An aspartate on one of the helices of the target, an HD domain-containing protein, lay where the CDR2 and CDR3 loops of a 126-residue nanobody met its surface. Every structure and outcome described here was predicted by computer, and none was measured.

Target sequence: MSTIGAGILAAMPLHTLSDVHGESGLRQRLSLEAERKLPDPERVSAALDFAAELHREDAYGREPYLNHLLRVSIRIVSHYEVHDTDVVVAGLLHDAAEDHAAELAGPHATPAEQTTAALAALTTRFGPRVANLVAAVTNPASEPGEDRHIRYREHVAAALERDPWARVVKISDFTDNGVGILYADEQAVMHKLATKYRPLTGVYRDLITRADTPLAAHVKQHILDQLDTADARFDAILGGAND

Starting nanobody: EVQLVESGGGLVQPGGSLRLSCAASGRAIGNLIMAWYRQAPGKGRELVAGITNRGDTDYADSVKGRFTISRDNAKNTLYLQMNSLRPEDTAVYYCAARYKRSPFDDDFDESTMAYWGQGTLVTVSS

Co-folded model of the target and the binder:
């Protein structure tokens, strides 16, 4: 992968980069962005290695889960023009506590202690701001009888209203799922995703347009345009499935 | 590669209790989506109970209140506690697992499971 020119790499749409060059291309892209734009790019490399090991068996559709994490953080640094290493690192780690709390907490933590211990481990390794961002985007475990979709929407609305930088991390995650939905290779998966995400685009529009959202006006407009694209794709999937 | 081995099946009288175990090797179960399925003679295989890597559980209606799924990450073992057993609970019980498959990690559809045990027979009979 050392032969990809920086200009070509930077111009390539993220899902296309995944399709053509895989994880190696995404790693090269993030490394270039971090070295050019962040004061401490070694922290991104450390978080990437940690996330790669933690999620080594996880998948995102038919691709390694790490590709999703890479795209989330590349979008933050490149498309959102966010040159804040903590936020870029939080992009790579945003599902660490949600998906791997038991592994992070160690074998002696009880189930009730696992999320708290996992976040403490992230605090020790990556600092409190990274851990707080991850905490803000981590869904709580559901209670018996709870509707997971309602809980997810309530968590998104409440947590992201209070934390503008968590808002940035989560909208990159949502955009990856929404804009990338047509890259899923199973229609049933597309339908389930569209059903889950369609009610959220209005929530994200409201959050992104807030004055305290720490993004430039042209970045906010770019995100709104991507939400429109995601809605059109959700509508096509849900209308096509019904028609 | 994950390997799953069930144990704890046997003959039990109606109203009795049994605890099934599923010993996992190759991967820590704290990272896995896991479930118990059962197949009665002449019937298709059905979900009994599932547990996510986060600890969220789901149960078939026919077993709610009687069965409890749990796991012990230190012993790398999944359990099914079966109480108030009935003859219709007679089946081969299977442990199954998969890795995270975003974004449907709380989905226990049989078709998503990647690893299966060989099964353990539970017979509920006078």
């Amino acid at each position: 992968m050392s032969t990809i020119g920086a200009g070509i790499l930077a111009a390539m749409p993220l899902h296309t980069l995944s399709d053509v060059h895989g994880e190696s291309g995404l790693r090269q892209r993030l490394s270039l962005e971090a070295e050019r734009k962040l004061p401490d790019p070694e922290r991104v490399s450390a978080a990437l290695d940690f996330a790669a090991e933690l999620h080594r068996e996880d998948a995102y559709g038919r691709e390694p889960y790490l590709n999703h994490l890479l795209r989330v953080s590349i979008r933050i640094v490149s498309h959102y023009e966010v040159h804040d290493t903590d936020v870029v690192v939080a992009g790579l780690l945003h599902d660490a506590a949600e998906d791997h709390a038991a592994e992070l907490a160690g074998p002696h933590a009880t189930p009730a202690e696992q999320t708290t211990a996992a976040l403490a481990a992230l605090t020790t390794r990556f600092g409190p701001r990274v851990a707080n961002l991850v905490a803000a985007v981590t869904n709580p475990a559901s209670e018996p009888g709870e509707d997971r979709h309602i809980r997810y929407r309530e968590h998104v609305a409440a947590a992201l209203e209070r934390d503008p930088w968590a808002r940035v991390v989560k909208i990159s995650d949502f955009t990856d799922n929404g804009v990338g939905i047509l890259y899923a290779d199973e229609q049933a998966v597309m339908h389930k995703l569209a059903t889950k995400y369609r009610p959220l685009t209005g929530v994200y529009r409201d959050l992104i347009t807030r004055a305290d959202t720490p993004l430039a006006a042209h970045v906010k407009q770019h995100i709104l345009d991507q939400l429109d694209t995601a809605d059109a794709r959700f509508d096509a999937i849900l209308g096509g499935a019904n028609d | 590669e994950v390997q799953l081995v069930e144990s704890g099946g046997g003959l039990v009288q109606p109203g009795g209790s049994l605890r099934l175990s599923c010993a996992a090797s190759g991967r820590a179960i704290g990272n896995l989506i896991m479930a118990w399925y059962r197949q009665a003679p002449g019937k298709g295989r059905e979900l009994v109970a599932g547990i996510t890597n986060r600890g969220d559980t789901d149960y078939a209606d026919s077993v709610k209140g009687r069965f409890t799924i749990s796991r012990d990450n230190a012993k790398n073992t999944l359990y099914l506690q079966m109480n108030s057993l009935r003859p219709e609970d007679t089946a081969v019980y299977y442990c199954a697992a998969r890795y995270k498959r975003s974004p449907f990690d709380d989905d226990f559809d049989e078709s998503t499971m990647a690893y299966w045990g060989q099964g353990t027979l539970v017979t509920v009979s006078s």

That aspartate, target D99, formed a salt bridge with binder K100. Each candidate was built on the working design, the best so far, and compared with it.

## Candidate 1: P103G, D106Y and D109W

With P103G, D106Y and D109W in CDR3, the nanobody was predicted to bind more weakly. Binder P103 had rested against target L193, binder D106 had paired with target R148, and binder D109 had no lasting partner. The candidate could not be placed reliably. Losing a rigid proline or a salt bridge might explain the decline, but the changes were not separated.

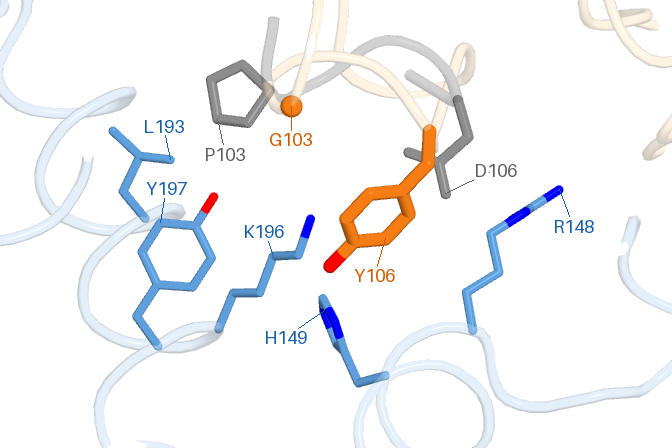
D106Y and P103G overlaid on the earlier pose near target R148 and L193, with old side chains gray, new ones orange and target residues blue. Only one of the repeated predictions is pictured each time, with dashes for its possible hydrogen bonds; the text counts only contacts that most of the models share.

## Candidate 2: R101F

The bottom line on R101F was poorer predicted binding. This CDR3 arginine had only grazed target A59 and E186. With no dependable pose for the phenylalanine version, those light contacts left the loss unexplained.

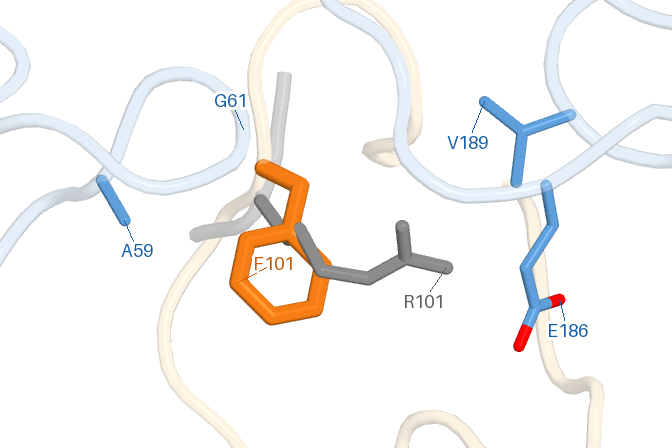
R101F near target A59, G61 and E186.

## Candidate 3: K100W

For K100W, the computed consequence was a large loss of binding. Besides pairing with target D99, this CDR3 lysine had lain against target D58 and Y65 and made a backbone hydrogen bond to target A59. No convincing pose emerged. A bulky, neutral tryptophan probably could not replace a slender, positive side chain in such acidic surroundings.

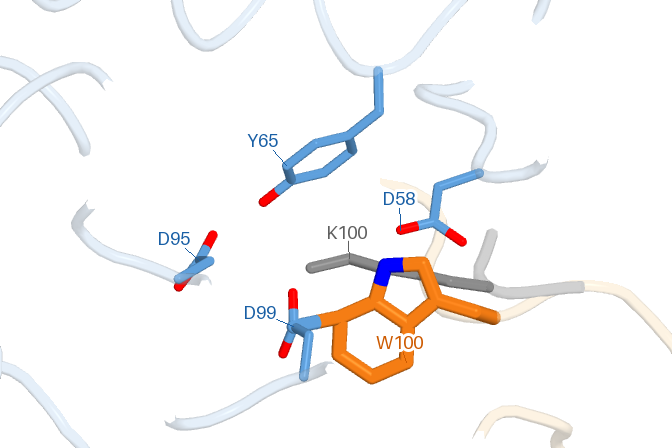
K100W among target D58, Y65, D95 and D99.

## Candidate 4: A28L and S102Y

Predicted affinity improved with A28L and S102Y. In CDR1, leucine reached target E103, where alanine had made no stable contact. In CDR3, serine had touched target Y60 and Y65 and bonded to the backbone of A59, whereas tyrosine lay against target V189 and L193, a hydrophobic surface suited to its ring.

The pose shifted too. Binder F104 left target V189, while binder D56, T57 and D58 in CDR2 engaged target R148. Either change could have driven the gain, and both entered the working design.

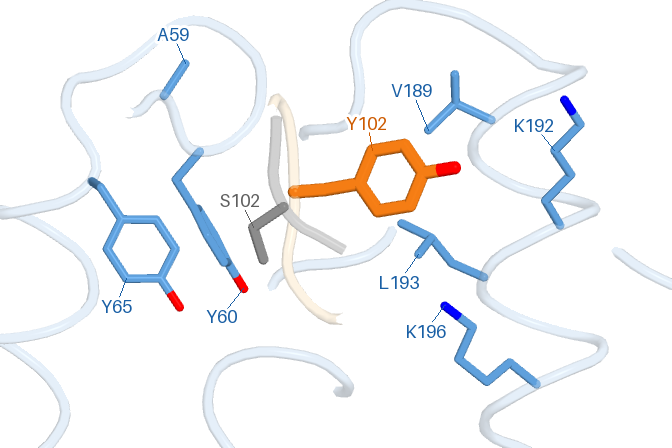
S102Y with target Y60, Y65, V189 and L193.

## Candidate 5: N31Y, Y99S and K100V

Together, N31Y, Y99S and K100V greatly weakened predicted binding. In CDR1, N31 had hydrogen-bonded to target H100 and E103. In CDR3, Y99 had leaned on target E57, and K100 had held target A59, Y65 and D99. The new pose was uncertain. Valine cannot form lysine's salt bridge, a plausible cause, though the other changes may have contributed.

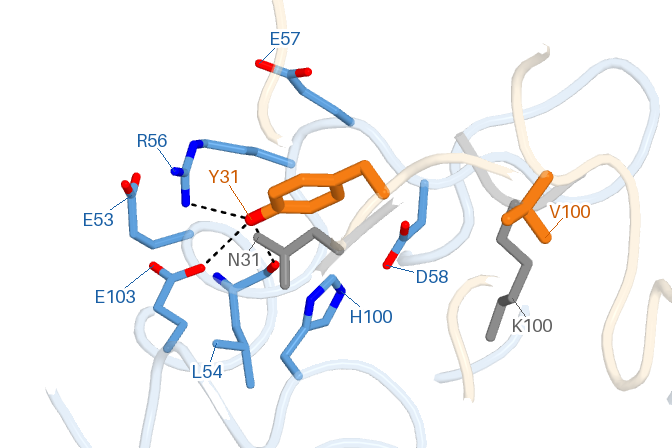
N31Y and K100V with target E57, D58, H100 and E103.

## Candidate 6: R101F in the shifted pose

The model said R101F severely weakened the interface. In this working design, binder R101 shared a backbone hydrogen bond with target G61. Phenylalanine has the same backbone groups, so its ring may have disturbed the loop, but there was no trustworthy pose to check.

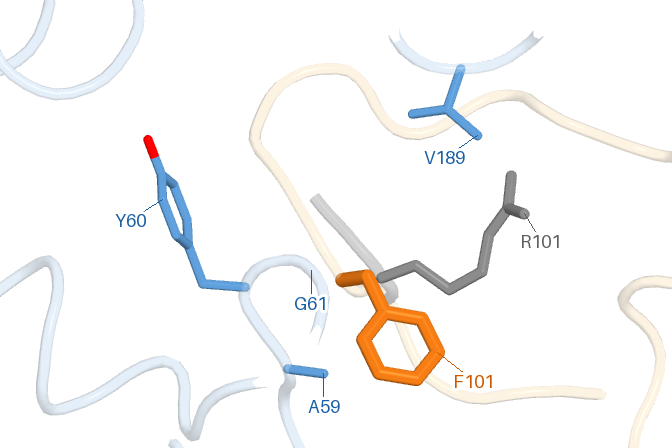
R101F overlaid on the earlier pose beside target A59, Y60 and G61.

## Candidate 7: R27Q, N53Y and R101L

The candidate carrying R27Q, N53Y and R101L was predicted to bind about as well as the working design. In CDR1, glutamine gave up a salt bridge to target E57 but removed a positive charge near target R56, which it just brushed. In CDR2, tyrosine traded a hydrogen bond to the backbone of target D99 for packing against that residue. Binder L101 kept the backbone bond to target G61. Gains and losses may have cancelled, and the changes were not kept.

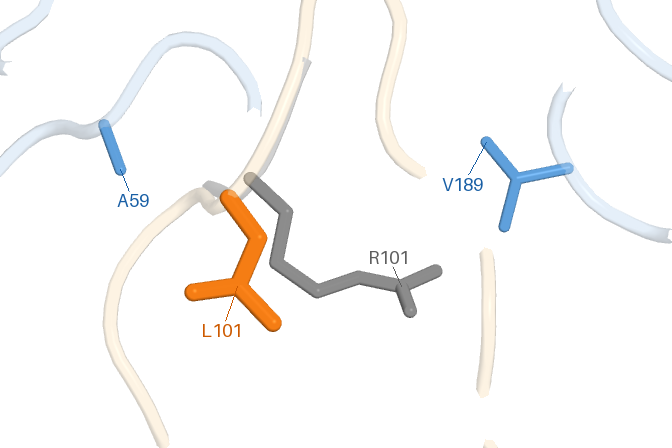
R101L near target A59 and V189.

## Candidate 8: R101G and D107G

The verdict on R101G with D107G was much poorer predicted binding. These CDR3 residues had supplied the backbone bond to target G61 and a salt bridge to target K192, respectively. The candidate found no clear pose. Besides removing charges, the glycines may have made the loop too flexible.

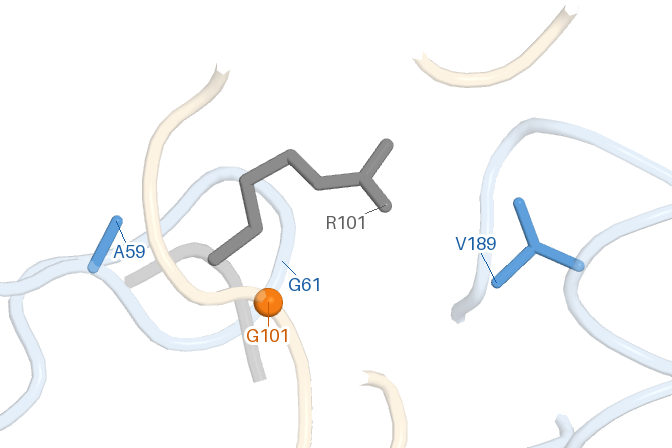
R101G near target A59, G61 and V189.

## Candidate 9: K100V and R101Y

Combining K100V and R101Y brought a large loss in modelled binding. The original pair had fastened CDR3 to the target backbone at A59 and G61, and their replacements could not be located with confidence. As in candidates 3 and 5, the charge facing target D99 was gone, although the aromatic ring at binder position 101 was also suspect.

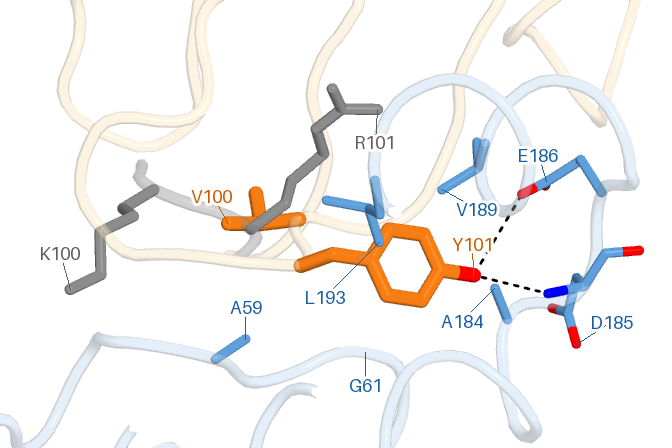
R101Y and K100V with target A59, G61, D185 and V189.

## Candidate 10: D58Q and P103L

With D58Q and P103L, expected affinity fell far below that of the working design. Binder D58 had formed a salt bridge with target R148, and binder P103 had nestled against target Y60 and Y65. No reliable pose resulted. The missing charge, the loss of proline's backbone constraint, or both could have been responsible.

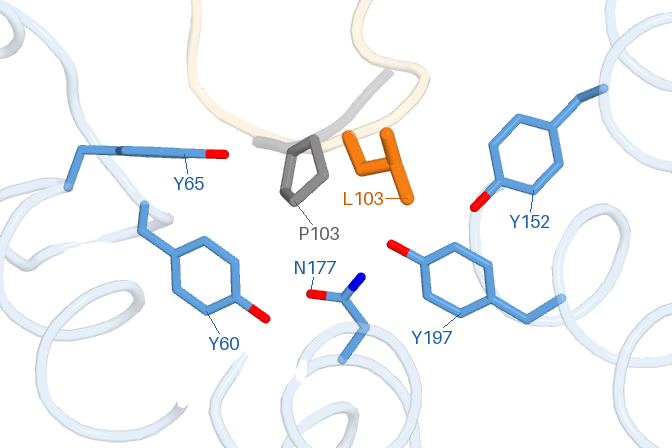
P103L with target Y60, Y65 and N177.

## Candidate 11: I29V, I33T and D109S

I29V and I33T in CDR1, with D109S in CDR3, improved predicted binding. None of these positions touched the target consistently, before or after. Elsewhere, binder D106 gained a salt bridge to target K192, binder D58 and F104 lost contact with target R148, and F104 lost a backbone hydrogen bond with target K196. The contacts offered no clear explanation, though an effect on loop shape was possible. All three changes were carried forward.

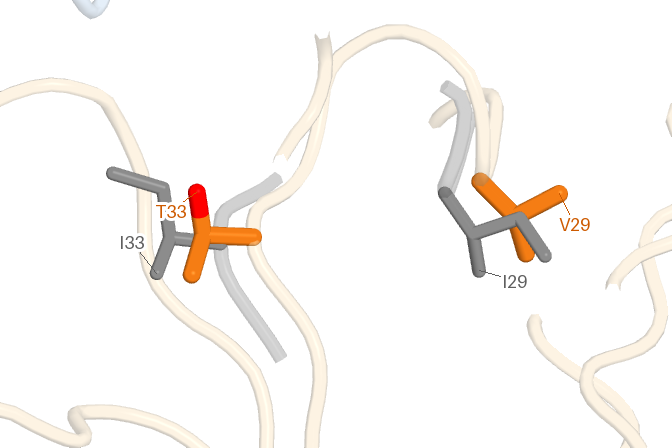
I29V and I33T, with no target residue close enough to draw.

## Candidate 12: R101F on the updated design

According to the model, R101F weakened this interface as well. This time a pose was available: phenylalanine pressed against target A59 and G61 but lost arginine's backbone bond to G61. Binder Y102 took up backbone bonds to both residues and left target V189, while binder P103 left target Y60. Accommodating the ring seemed to pull its neighbours off their partners.

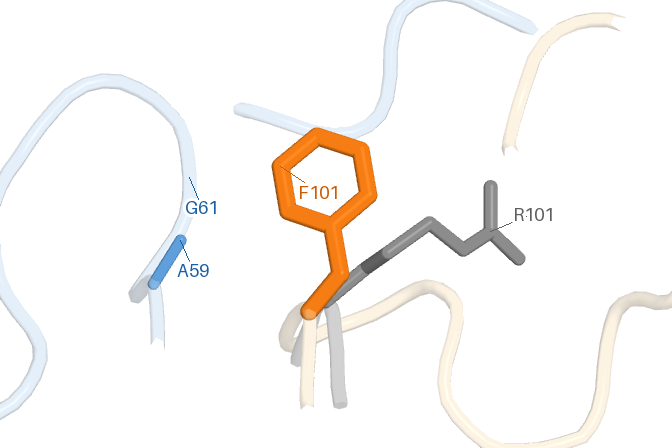
R101F beside target A59 and G61.

## Candidate 13: G30M, Y99N and P103L

With G30M, Y99N and P103L, the nanobody was expected to bind far more weakly. G30 in CDR1 had skimmed target D99 and A102, binder Y99 had touched target E57, and binder P103 had sat against target Y60, Y65 and N177. The new arrangement was unresolved. This second setback involving P103L suggested that proline mattered, without isolating it.

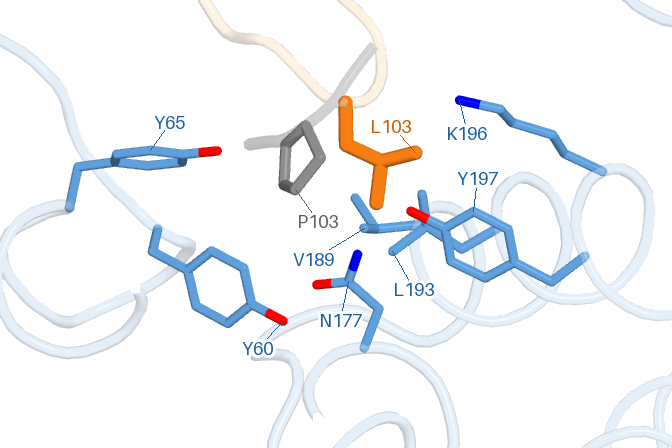
P103L overlaid on the earlier pose near target Y60, Y65 and N177.

## Candidate 14: F104L

F104L came down to much poorer predicted binding. This CDR3 phenylalanine had packed against target Y152 and K196, and the leucine version had no credible pose. Leucine is also hydrophobic, so the ring's size and flat face probably mattered against a tyrosine and the long carbon chain of a lysine.

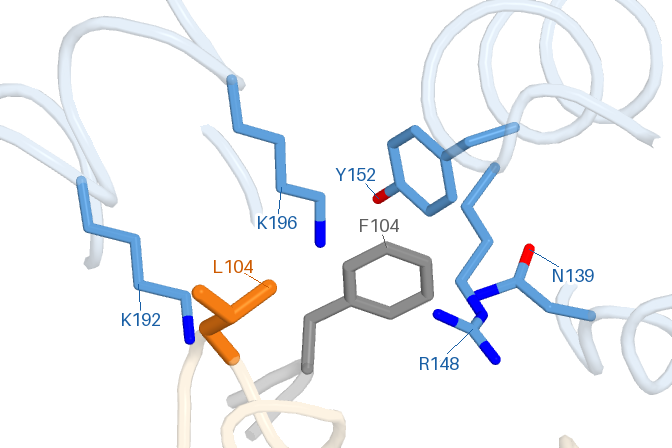
F104L overlaid on the earlier pose near target R148, Y152 and K196.

## Candidate 15: N31S

The consequence of N31S was a gain in computed binding. Serine kept the hydrogen bond to target H100 but gave up asparagine's packing there and its bond to target E103. Binder R27 now formed a salt bridge with target E103, and binder L28 reached target A102. The smaller polar side chain may have let CDR1 settle more favorably. The change joined the working design.

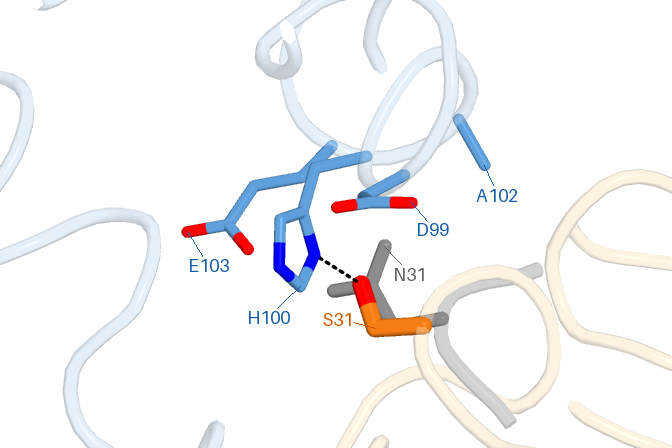
N31S near target H100, A102 and E103.

## Candidate 16: S109D

After S109D, predicted affinity stayed about level with the working design. Neither residue at this CDR3 position held a steady contact with the target, and serine was retained. Since restoring aspartate mattered so little, candidate 11's gain probably came from I29V, I33T or both.

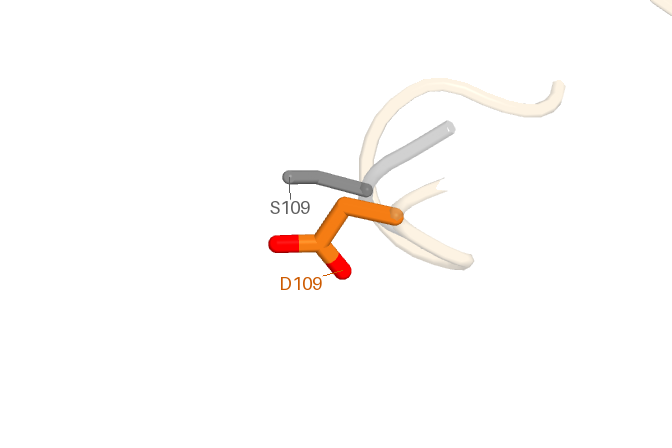
S109D, with no target residue near enough to show.

## The resulting design

Candidate 15 was the best overall, with far better predicted binding than the start and a confidently modelled interface. It carried A28L, I29V, N31S, I33T, S102Y and D109S.

Final nanobody: EVQLVESGGGLVQPGGSLRLSCAASGRLVGSLTMAWYRQAPGKGRELVAGITNRGDTDYADSVKGRFTISRDNAKNTLYLQMNSLRPEDTAVYYCAARYKRYPFDDDFSESTMAYWGQGTLVTVSS

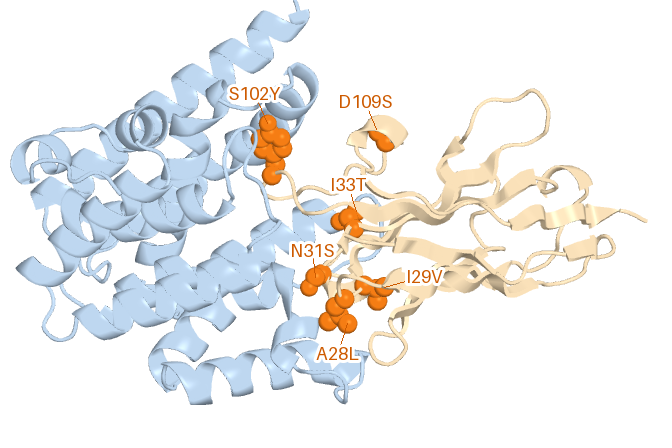
The final complex, with the target pale blue, the binder pale orange and side chains that differ from the start as orange spheres.

## What this target wanted

The predictions favored a CDR3 with lysine at 100 facing target D95 and D99, and a backbone bond from position 101 to target G61. Rings followed: binder Y102 against target A184 and V189 and hydrogen-bonded to D185, binder P103 against target Y60, and binder F104 against target K196. The binder's acidic D106 complemented target R148 and K192. Within this loop, single changes supported keeping K100, R101 and F104, while the other preferences rested on combined changes.

In CDR1, the predictions favored a small polar residue at 31 beside target H100 and, less certainly, leucine at 28 against target A102 and E103. They argued against removing the charge at binder position 100, putting phenylalanine at 101 or shrinking F104 to leucine. Combinations that replaced P103 or added glycines to CDR3 were also predicted to bind more weakly.